Nanobody variants against a DUF3081 domain-containing protein

Target, a DUF3081 domain-containing protein from Gammaproteobacteria: MEHKVDIQMVLSAFQKIRDNGQQTEEGFELQGVEAISSMDGYSIVMKDGHATLYLNFHNTFQFDSDTQDHAEALLHQIEEIDRNF

Starting nanobody (numbered sequentially, not by an antibody scheme): QVQLVESGGGSVQAGGSLRLSCAASGSTSNIFNMGWYRQAPGKQRELVAAILSIGITHYADFVKGRFTISRDNAKNTVYLQMNSLKPEDTAVYYCKAESTSARDGSEVIDYWGQGTQVTVSS

In silico complex, binder last:
Amino acid sequence: MEHKVDIQMVLSAFQKIRDNGQQTEEGFELQGVEAISSMDGYSIVMKDGHATLYLNFHNTFQFDSDTQDHAEALLHQIEEIDRNF
Amino acid sequence: QVQLVESGGGSVQAGGSLRLSCAASGSTSNIFNMGWYRQAPGKQRELVAAILSIGITHYADFVKGRFTISRDNAKNTVYLQMNSLKPEDTAVYYCKAESTSARDGSEVIDYWGQGTQVTVSS
Repeated sequence: MEHKVDIQMVLSAFQKIRDNGQQTEEGFELQGVEAISSMDGYSIVMKDGHATLYLNFHNTFQFDSDTQDHAEALLHQIEEIDRNF
Repeated sequence: QVQLVESGGGSVQAGGSLRLSCAASGSTSNIFNMGWYRQAPGKQRELVAAILSIGITHYADFVKGRFTISRDNAKNTVYLQMNSLKPEDTAVYYCKAESTSARDGSEVIDYWGQGTQVTVSS
């Protein structure tokens, strides 16, 4: 799935989840998005119940989801977190 | 326009330590990732370690526990502390910086240093 992802926005949202979210076993969660660092060869992982966004070691964002709608919903929620916190 | 200057390479005996430095200059405000790659003769260039602007580090499986990447924001400099060096660590080590463009946060611009030689003898 191909999406234009604003890298600075995603990194900002990641930090806001760490700063404002609740700790989980693997990272932090805020507003339905879990943020995990340094997992399985990826620099960051951000996921909800339906889609996962990876930043790989080439700093390319990749989505893992069954549908484009799930990937877009995750990205939208990440953007909402960056906007609201 | 980002320029990267590496330093700290050299020769050391197995079990020794080296600290590599990479200083970034120029338009550095949109750099979001810096890191180290290495290339040994006859091998492909491979990631060693990287550090994101938000402080998150990533290490290749082969170097975890022996190397530590860090950054000094005031100097726009990243370091690679290399401990317990082995002959198989012998390579040219390259600094890489990744930046977004000022206009498009999805556009990635790569910058590379010229490389610094690390030689580990038994």

The structures and binding effects described here, however plausible, are computed rather than measured.

1. What do the swaps Ser53 to Asn, Gly105 to Arg and Ser106 to Asn do to the binder's affinity? Prediction: They raise it. In CDR3, Gly105 makes a backbone hydrogen bond with target Ile7, whereas Arg105 lies against target Asp6 and Gln8 and forms a salt bridge with Asp6. Position 106 still rests on target Lys4, and position 53 in CDR2 remains peripheral. The new charge pair is a likely contributor, though no swap is isolated. This variant becomes the current lead.

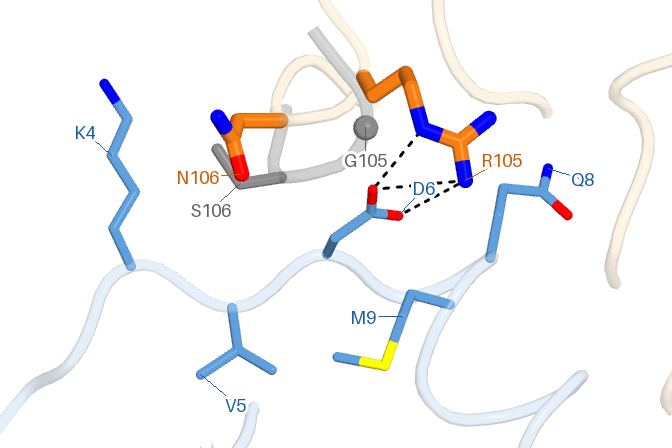
Gly105 to Arg and Ser106 to Asn near target Lys4, Asp6 and Gln8, with old side chains gray, new ones orange and target residues blue. Throughout, dashed lines are the polar contacts of just the one model drawn; the text counts only contacts that most of the models share.

2. Does Ile54 to Val favour or disfavour binding? Prediction: It favours binding. This CDR2 residue keeps its contacts with Leu11 and Phe14 on the target's helix and its backbone hydrogen bond to target Arg18, giving up only target Gln15. Binder Leu47 also settles against target Phe57. The smaller hydrophobic side chain may let the loop sit more comfortably. Val54 joins the current lead.

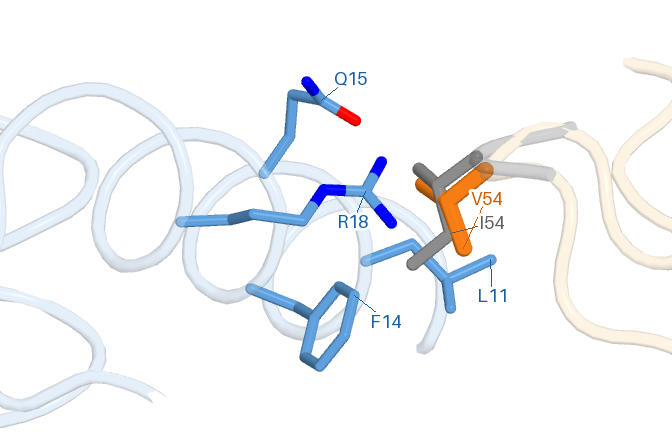
Ile54 to Val beside target Leu11, Phe14, Gln15 and Arg18.

3. How would you characterise the binding outcome of Thr100 to Val, Arg105 to Thr and Asn106 to Thr? Prediction: Greatly impaired binding. Val100 still touches target Gln8 but lacks the hydroxyl to hydrogen-bond with it, and Thr105 offers target Asp6 a hydrogen bond in place of a salt bridge. Closer contact of Thr106 with target Lys4 and Val5 apparently cannot offset these CDR3 losses. The current lead stays.

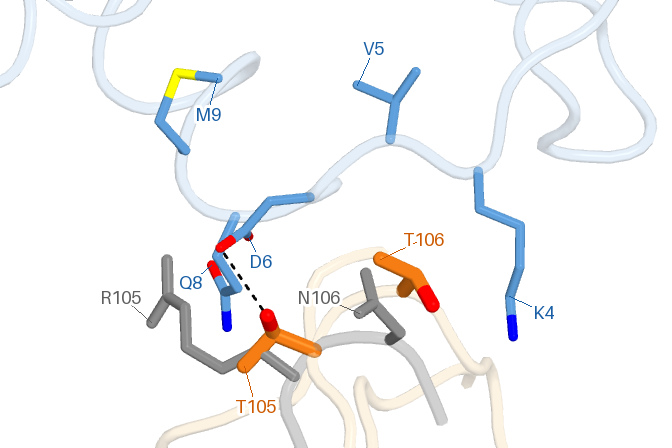
Arg105 to Thr and Asn106 to Thr near target Lys4, Val5 and Asp6.

4. What is the expected affinity change with Leu52 to Ile, Val54 to Asp and Ile56 to Arg? Prediction: A large decrease. In the current lead, these CDR2 residues cover a largely hydrophobic patch that includes target Leu11, Phe14 and Ile44. The variant cannot be placed reliably on the target. Burying two charges there would probably be costly, although the swaps cannot be judged separately. None is kept.

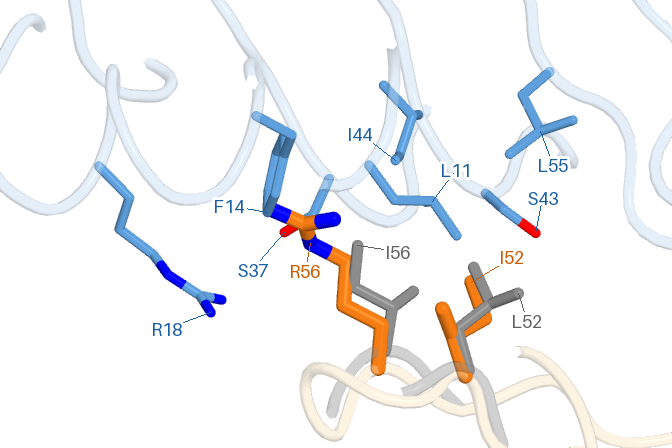
Ile56 to Arg and Leu52 to Ile, laid onto the earlier design's pose, near target Leu11, Phe14 and Ile44.

5. Would the binder bind better or worse after Phe32 to Leu, Asn33 to Ser and Asn53 to Trp? Prediction: Much worse, with no dependable bound structure. In the current lead, Phe32 of CDR1 rests against target Ile7, Leu11 and Asn59, while the two asparagines only graze the target. Losing the ring may leave a gap, or the bulky tryptophan may crowd the target's helix. The variant is dropped.

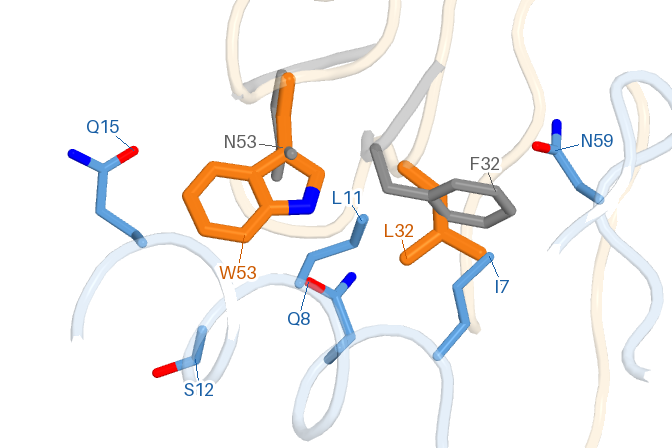
Phe32 to Leu and Asn53 to Trp, laid onto the earlier design's pose, near target Ile7, Gln8, Leu11 and Asn59.

6. How does binding shift, if at all, with Leu52 to Trp, Ile56 to Leu and Glu98 to Ala? Prediction: It shifts sharply downward. Trp52 reaches beyond target Leu11 to Ile44, Leu55, Asn56 and Phe57, and hydrogen-bonds to the backbone of target Gly41. However, Leu56 loses target Ser43, and Ala98 in CDR3 cannot keep the glutamate's hydrogen bond to target Asn59. A wider footprint need not mean a better fit. The current lead stands.

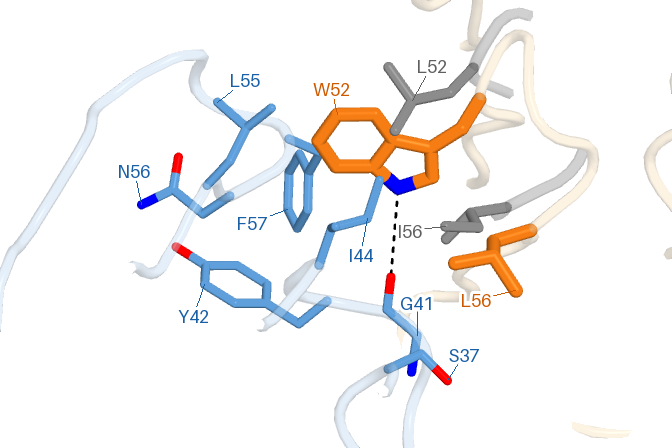
Leu52 to Trp and Ile56 to Leu near target Ser37, Gly41, Ile44, Leu55 and Phe57.

7. What does Ile56 to Val do to affinity? Prediction: Nothing meaningful; it holds steady. Valine retains target Phe14, Ser37 and Ser43 but no longer reaches target Ile44, and binder Leu47 slips off target Phe57. Both side chains are hydrophobic and branch at the beta carbon, which may matter more than the extra reach. The current lead keeps Ile56.

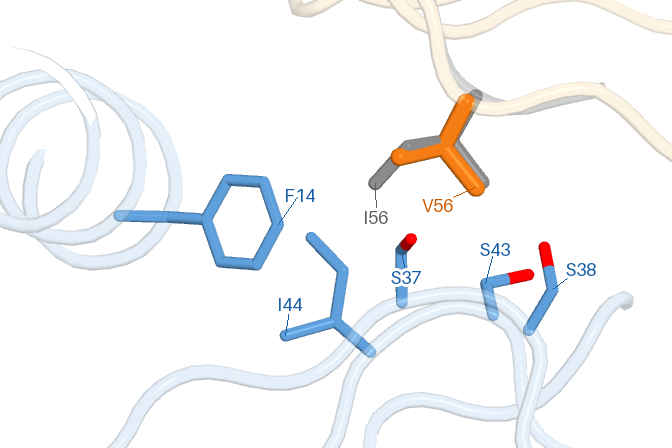
Ile56 to Val beside target Phe14, Ser37, Ser43 and Ile44.

8. Do Leu52 to Arg, Thr100 to Asp and Arg105 to Leu together favour or disfavour binding? Prediction: They strongly disfavour it, and no clear binding arrangement emerges. Arg52 puts a charge where leucine meets target Leu11. Leu105 cannot form a salt bridge with target Asp6, and Asp100 replaces a hydrogen-bond partner of target Gln8 with a negative charge near that same aspartate. Any of these could contribute, and none is carried forward.

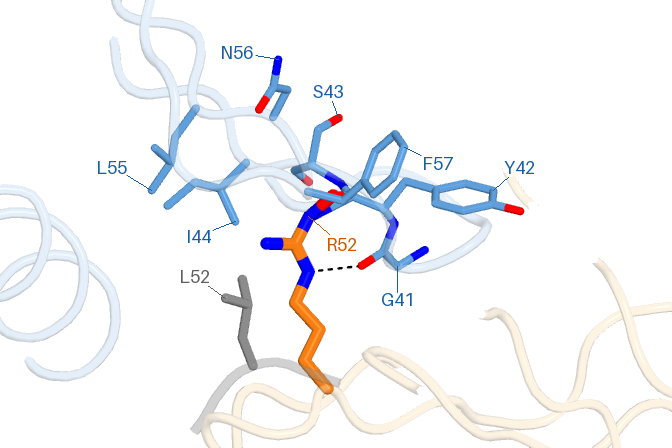
Leu52 to Arg near target Ile44, Leu55 and Phe57.

9. How would you describe the binding outcome of Phe32 to Ile? Prediction: Severely impaired binding. Isoleucine still touches target Ile7, Leu11 and Asn59, and adds target Gln8. Two hydrogen bonds appear elsewhere, but binder Leu52, Ile56 and Thr100 lose close contact with target Leu11, Ser43 and Gln8, respectively. The flat ring may be needed to seat the neighbouring loops, something hydrophobicity alone does not provide. Phe32 stays.

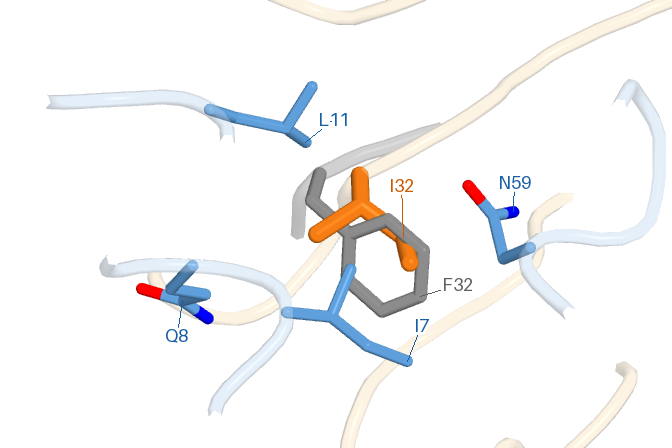
Phe32 to Ile beside target Ile7, Gln8, Leu11 and Asn59.

10. What affinity change is expected from Thr100 to Ile, Arg105 to Ile and Asn106 to Thr? Prediction: A steep decrease, with the binder's position left uncertain. The isoleucines can supply neither the hydrogen bond to target Gln8 nor the salt bridge to target Asp6. As in variant 3, the result suggests that this polar edge of the target needs polar partners. The current lead is unchanged.

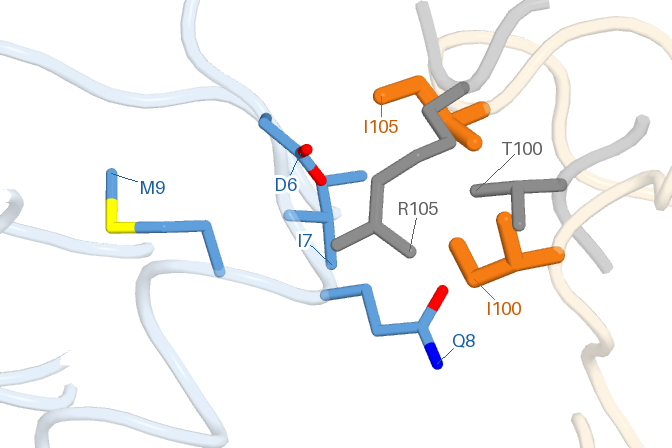
Arg105 to Ile and Thr100 to Ile near target Asp6, Ile7 and Gln8.

11. Would binding be better or worse after Phe32 to Leu, Thr100 to Ala and Asn106 to Ile? Prediction: Far worse, and the complex cannot be modelled with confidence. The swaps remove the ring against target Ile7 and Leu11 and the hydroxyl that bonds to target Gln8, while Asn106 has little contact to lose. Variant 9 makes the missing ring a reasonable suspect. These swaps are discarded.

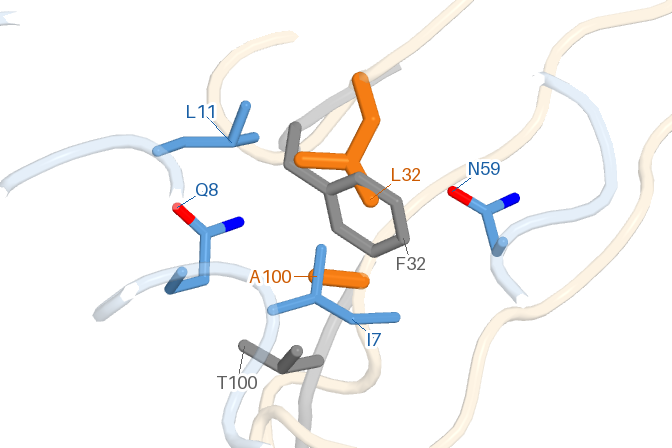
Phe32 to Leu and Thr100 to Ala near target Ile7, Gln8 and Leu11.

12. Which way, if any, does binding move with Phe32 to Glu? Prediction: It moves far downward, leaving no reliable bound structure. Glutamate lacks the ring's broad surface and would bring a charge against hydrophobic target Ile7 and Leu11. Together with the isoleucine result, this suggests that both shape and nonpolar character count here. The current lead retains Phe32.

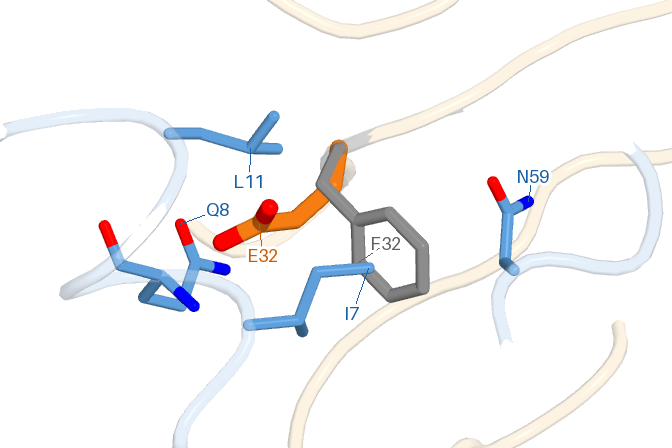
Phe32 to Glu, laid onto the earlier design's pose, near target Ile7, Leu11 and Asn59.

13. What do Asn33 to Asp, Ile56 to Val and Thr57 to Ala do to affinity? Prediction: They raise it. Where Asn33 only brushes target Asn59, Asp33 forms a hydrogen bond, and a carboxylate is a good acceptor for an amide. Position 57 stays marginal beside target Ser38, while binder Leu52 picks up target Ile44, which position 56 gives up. Val56 alone makes little difference in variant 7, so Asp33 is a plausible but unproven source of the gain. All three swaps enter the current lead.

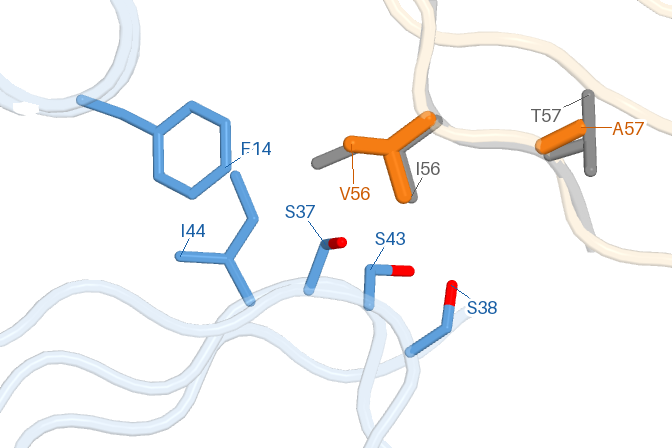
Ile56 to Val and Thr57 to Ala near target Phe14, Ser37, Ser38 and Ser43.

14. Is binding favoured or disfavoured by Asn30 to Gln, Thr100 to Val and Arg105 to Ala? Prediction: It is disfavoured. Positions 30 and 100 both lose their hydrogen bonds to target Gln8, and Ala105 touches target Asp6 without pairing with its charge. New hydrogen bonds from binder Asn53 to target Gln8 and from binder Asn106 to the backbone of target Val5 may soften the loss. The current lead holds.

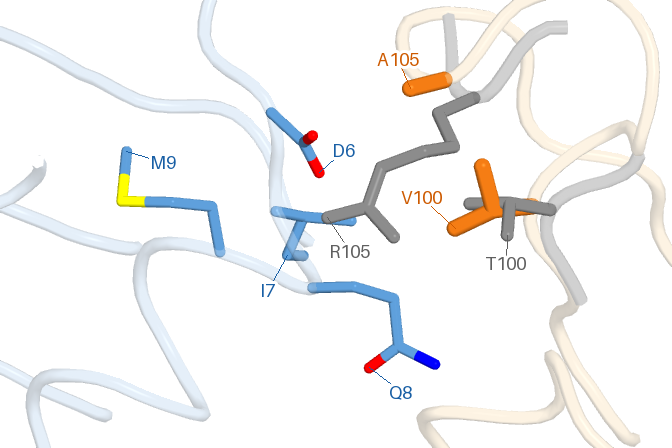
Arg105 to Ala and Thr100 to Val near target Asp6 and Gln8.

15. What binding outcome follows Asp33 to Gly, Val54 to Ala and Ala57 to Ser? Prediction: Heavily impaired binding, with no trustworthy placement on the target. Glycine has no side chain to bond with target Asn59 and may loosen CDR1. Alanine at 54 is probably too small to cover target Leu11 and Phe14, while position 57 has little contact at stake. The variant is set aside.

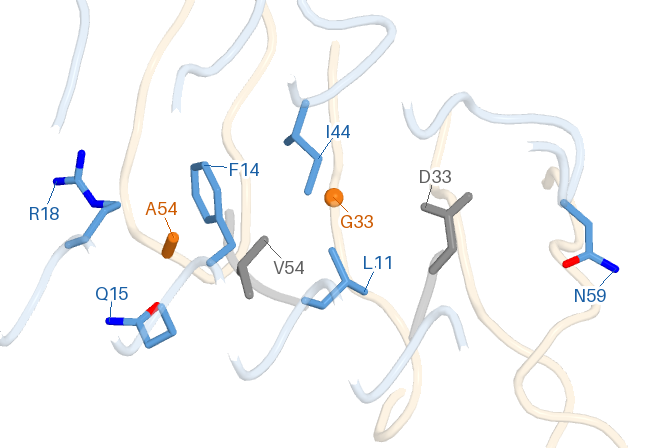
Val54 to Ala and Asp33 to Gly near target Leu11, Phe14 and Asn59.

16. What is the expected affinity change for the Val56 to Thr variant? Prediction: A large decrease. Valine sits snugly against target Phe14, Ser37 and Ser43, but threonine only skims them. The two are nearly the same shape, so the likely cause is trading a methyl for a hydroxyl, which is costly to bury beside an aromatic ring. Val56 remains.

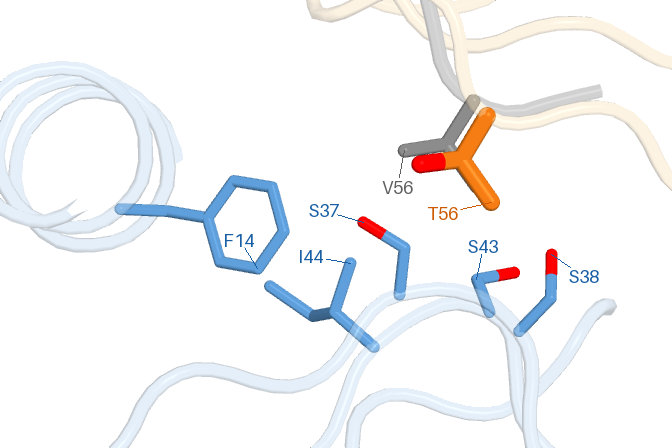
Val56 to Thr beside target Phe14, Ser37 and Ser43.

17. Would the binder do better or worse with Asn30 to Ala, Val54 to Ile and Ala57 to Asn? Prediction: Much worse. Ala30 preserves the backbone hydrogen bond to target Gln8, Ile54 regains target Gln15, and Asn57 makes no lasting contact. Binder Leu52, meanwhile, comes away from target Leu11 and Ile44. The direction agrees with variant 2, where valine is preferred at 54, but the contacts do not fully explain the size of the drop. Nothing is kept.

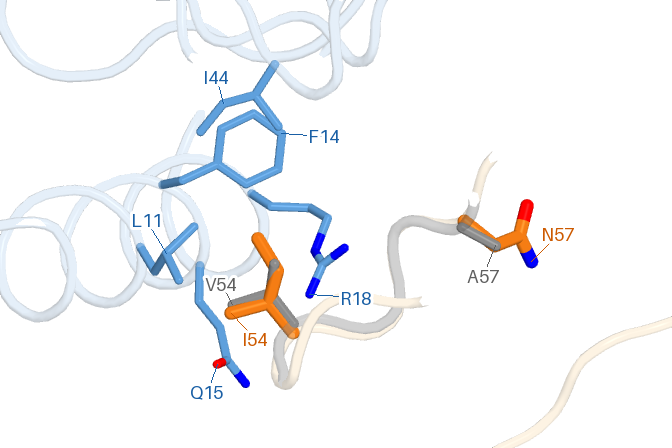
Val54 to Ile and Ala57 to Asn, with target Leu11, Phe14, Gln15 and Ile44.

18. How does binding shift, if at all, with Asn30 to Gln? Prediction: It barely shifts. This CDR1 position keeps its backbone hydrogen bond to target Gln8, and the longer side chain adds another. That bond may merely replace one with water. The result also points to positions 100 and 105 as likelier causes of the loss in variant 14. The current lead keeps Asn30.

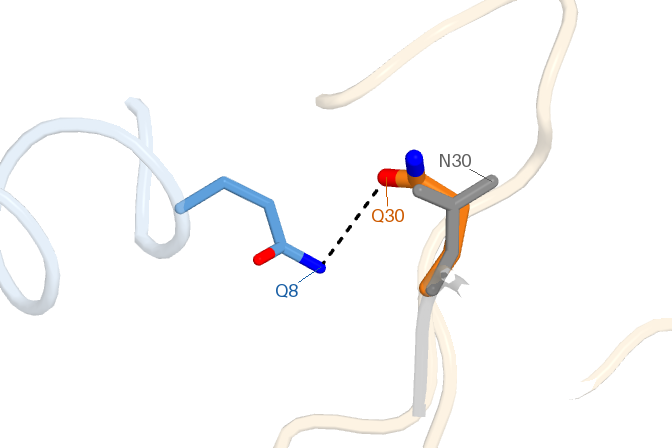
Asn30 to Gln beside target Gln8.

19. What does Val56 to Leu do to affinity? Prediction: It lowers it greatly. Leucine keeps target Phe14 and Ser37 and trades target Ser43 for Ile44. Binder Leu52 loses target Leu11 and Ile44, and binder Asp33 loses its hydrogen bond to target Asn59. Since isoleucine is tolerated here, the trouble is probably shape rather than size: leucine branches farther from the backbone and may displace its neighbours. Val56 is retained.

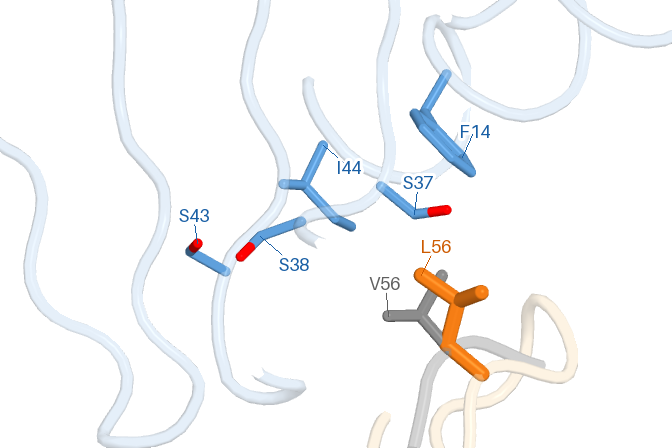
Val56 to Leu beside target Phe14, Ser37, Ser43 and Ile44.

The best design overall is variant 13, which is predicted to bind far better than the starting nanobody and has a confidently modelled interface. It carries Asp33, Asn53, Val54, Val56, Ala57, Arg105 and Asn106.

Final sequence: QVQLVESGGGSVQAGGSLRLSCAASGSTSNIFDMGWYRQAPGKQRELVAAILNVGVAHYADFVKGRFTISRDNAKNTVYLQMNSLKPEDTAVYYCKAESTSARDRNEVIDYWGQGTQVTVSS

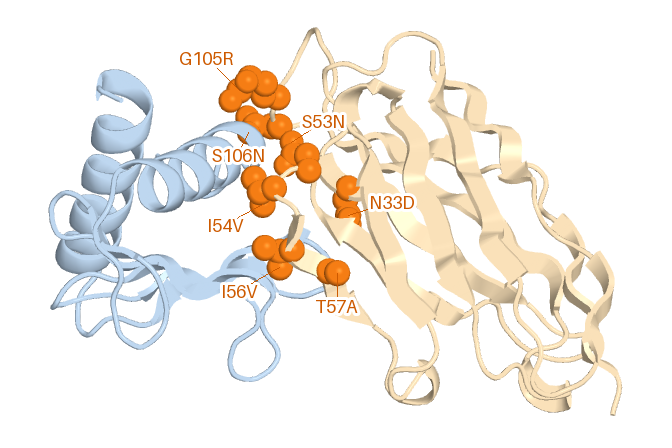
The whole final complex, with the target pale blue, the binder pale orange and side chains that differ from the start as orange spheres.

For this target, the predictions favour a closely fitted hydrophobic centre. They support phenylalanine at binder position 32 against target Ile7 and Leu11, valine at 54 against target Leu11 and Phe14, and valine or isoleucine at 56 between target Phe14 and the strand residues Ser37 and Ser43. Binder Leu52 completes the patch, though its replacements appear only alongside other swaps.

Around that centre, the favoured design pairs binder Arg105 with target Asp6, binder Thr100 with target Gln8, and binder Asp33 and Glu98 with target Asn59. The evidence for these polar partners comes from combined swaps, so their individual worth is less certain. Position 30 accepts either asparagine or glutamine. The predictions argue against removing the ring at 32, putting leucine or threonine at 56, bringing charge into the hydrophobic patch, or stripping the polar groups from 100 and 105.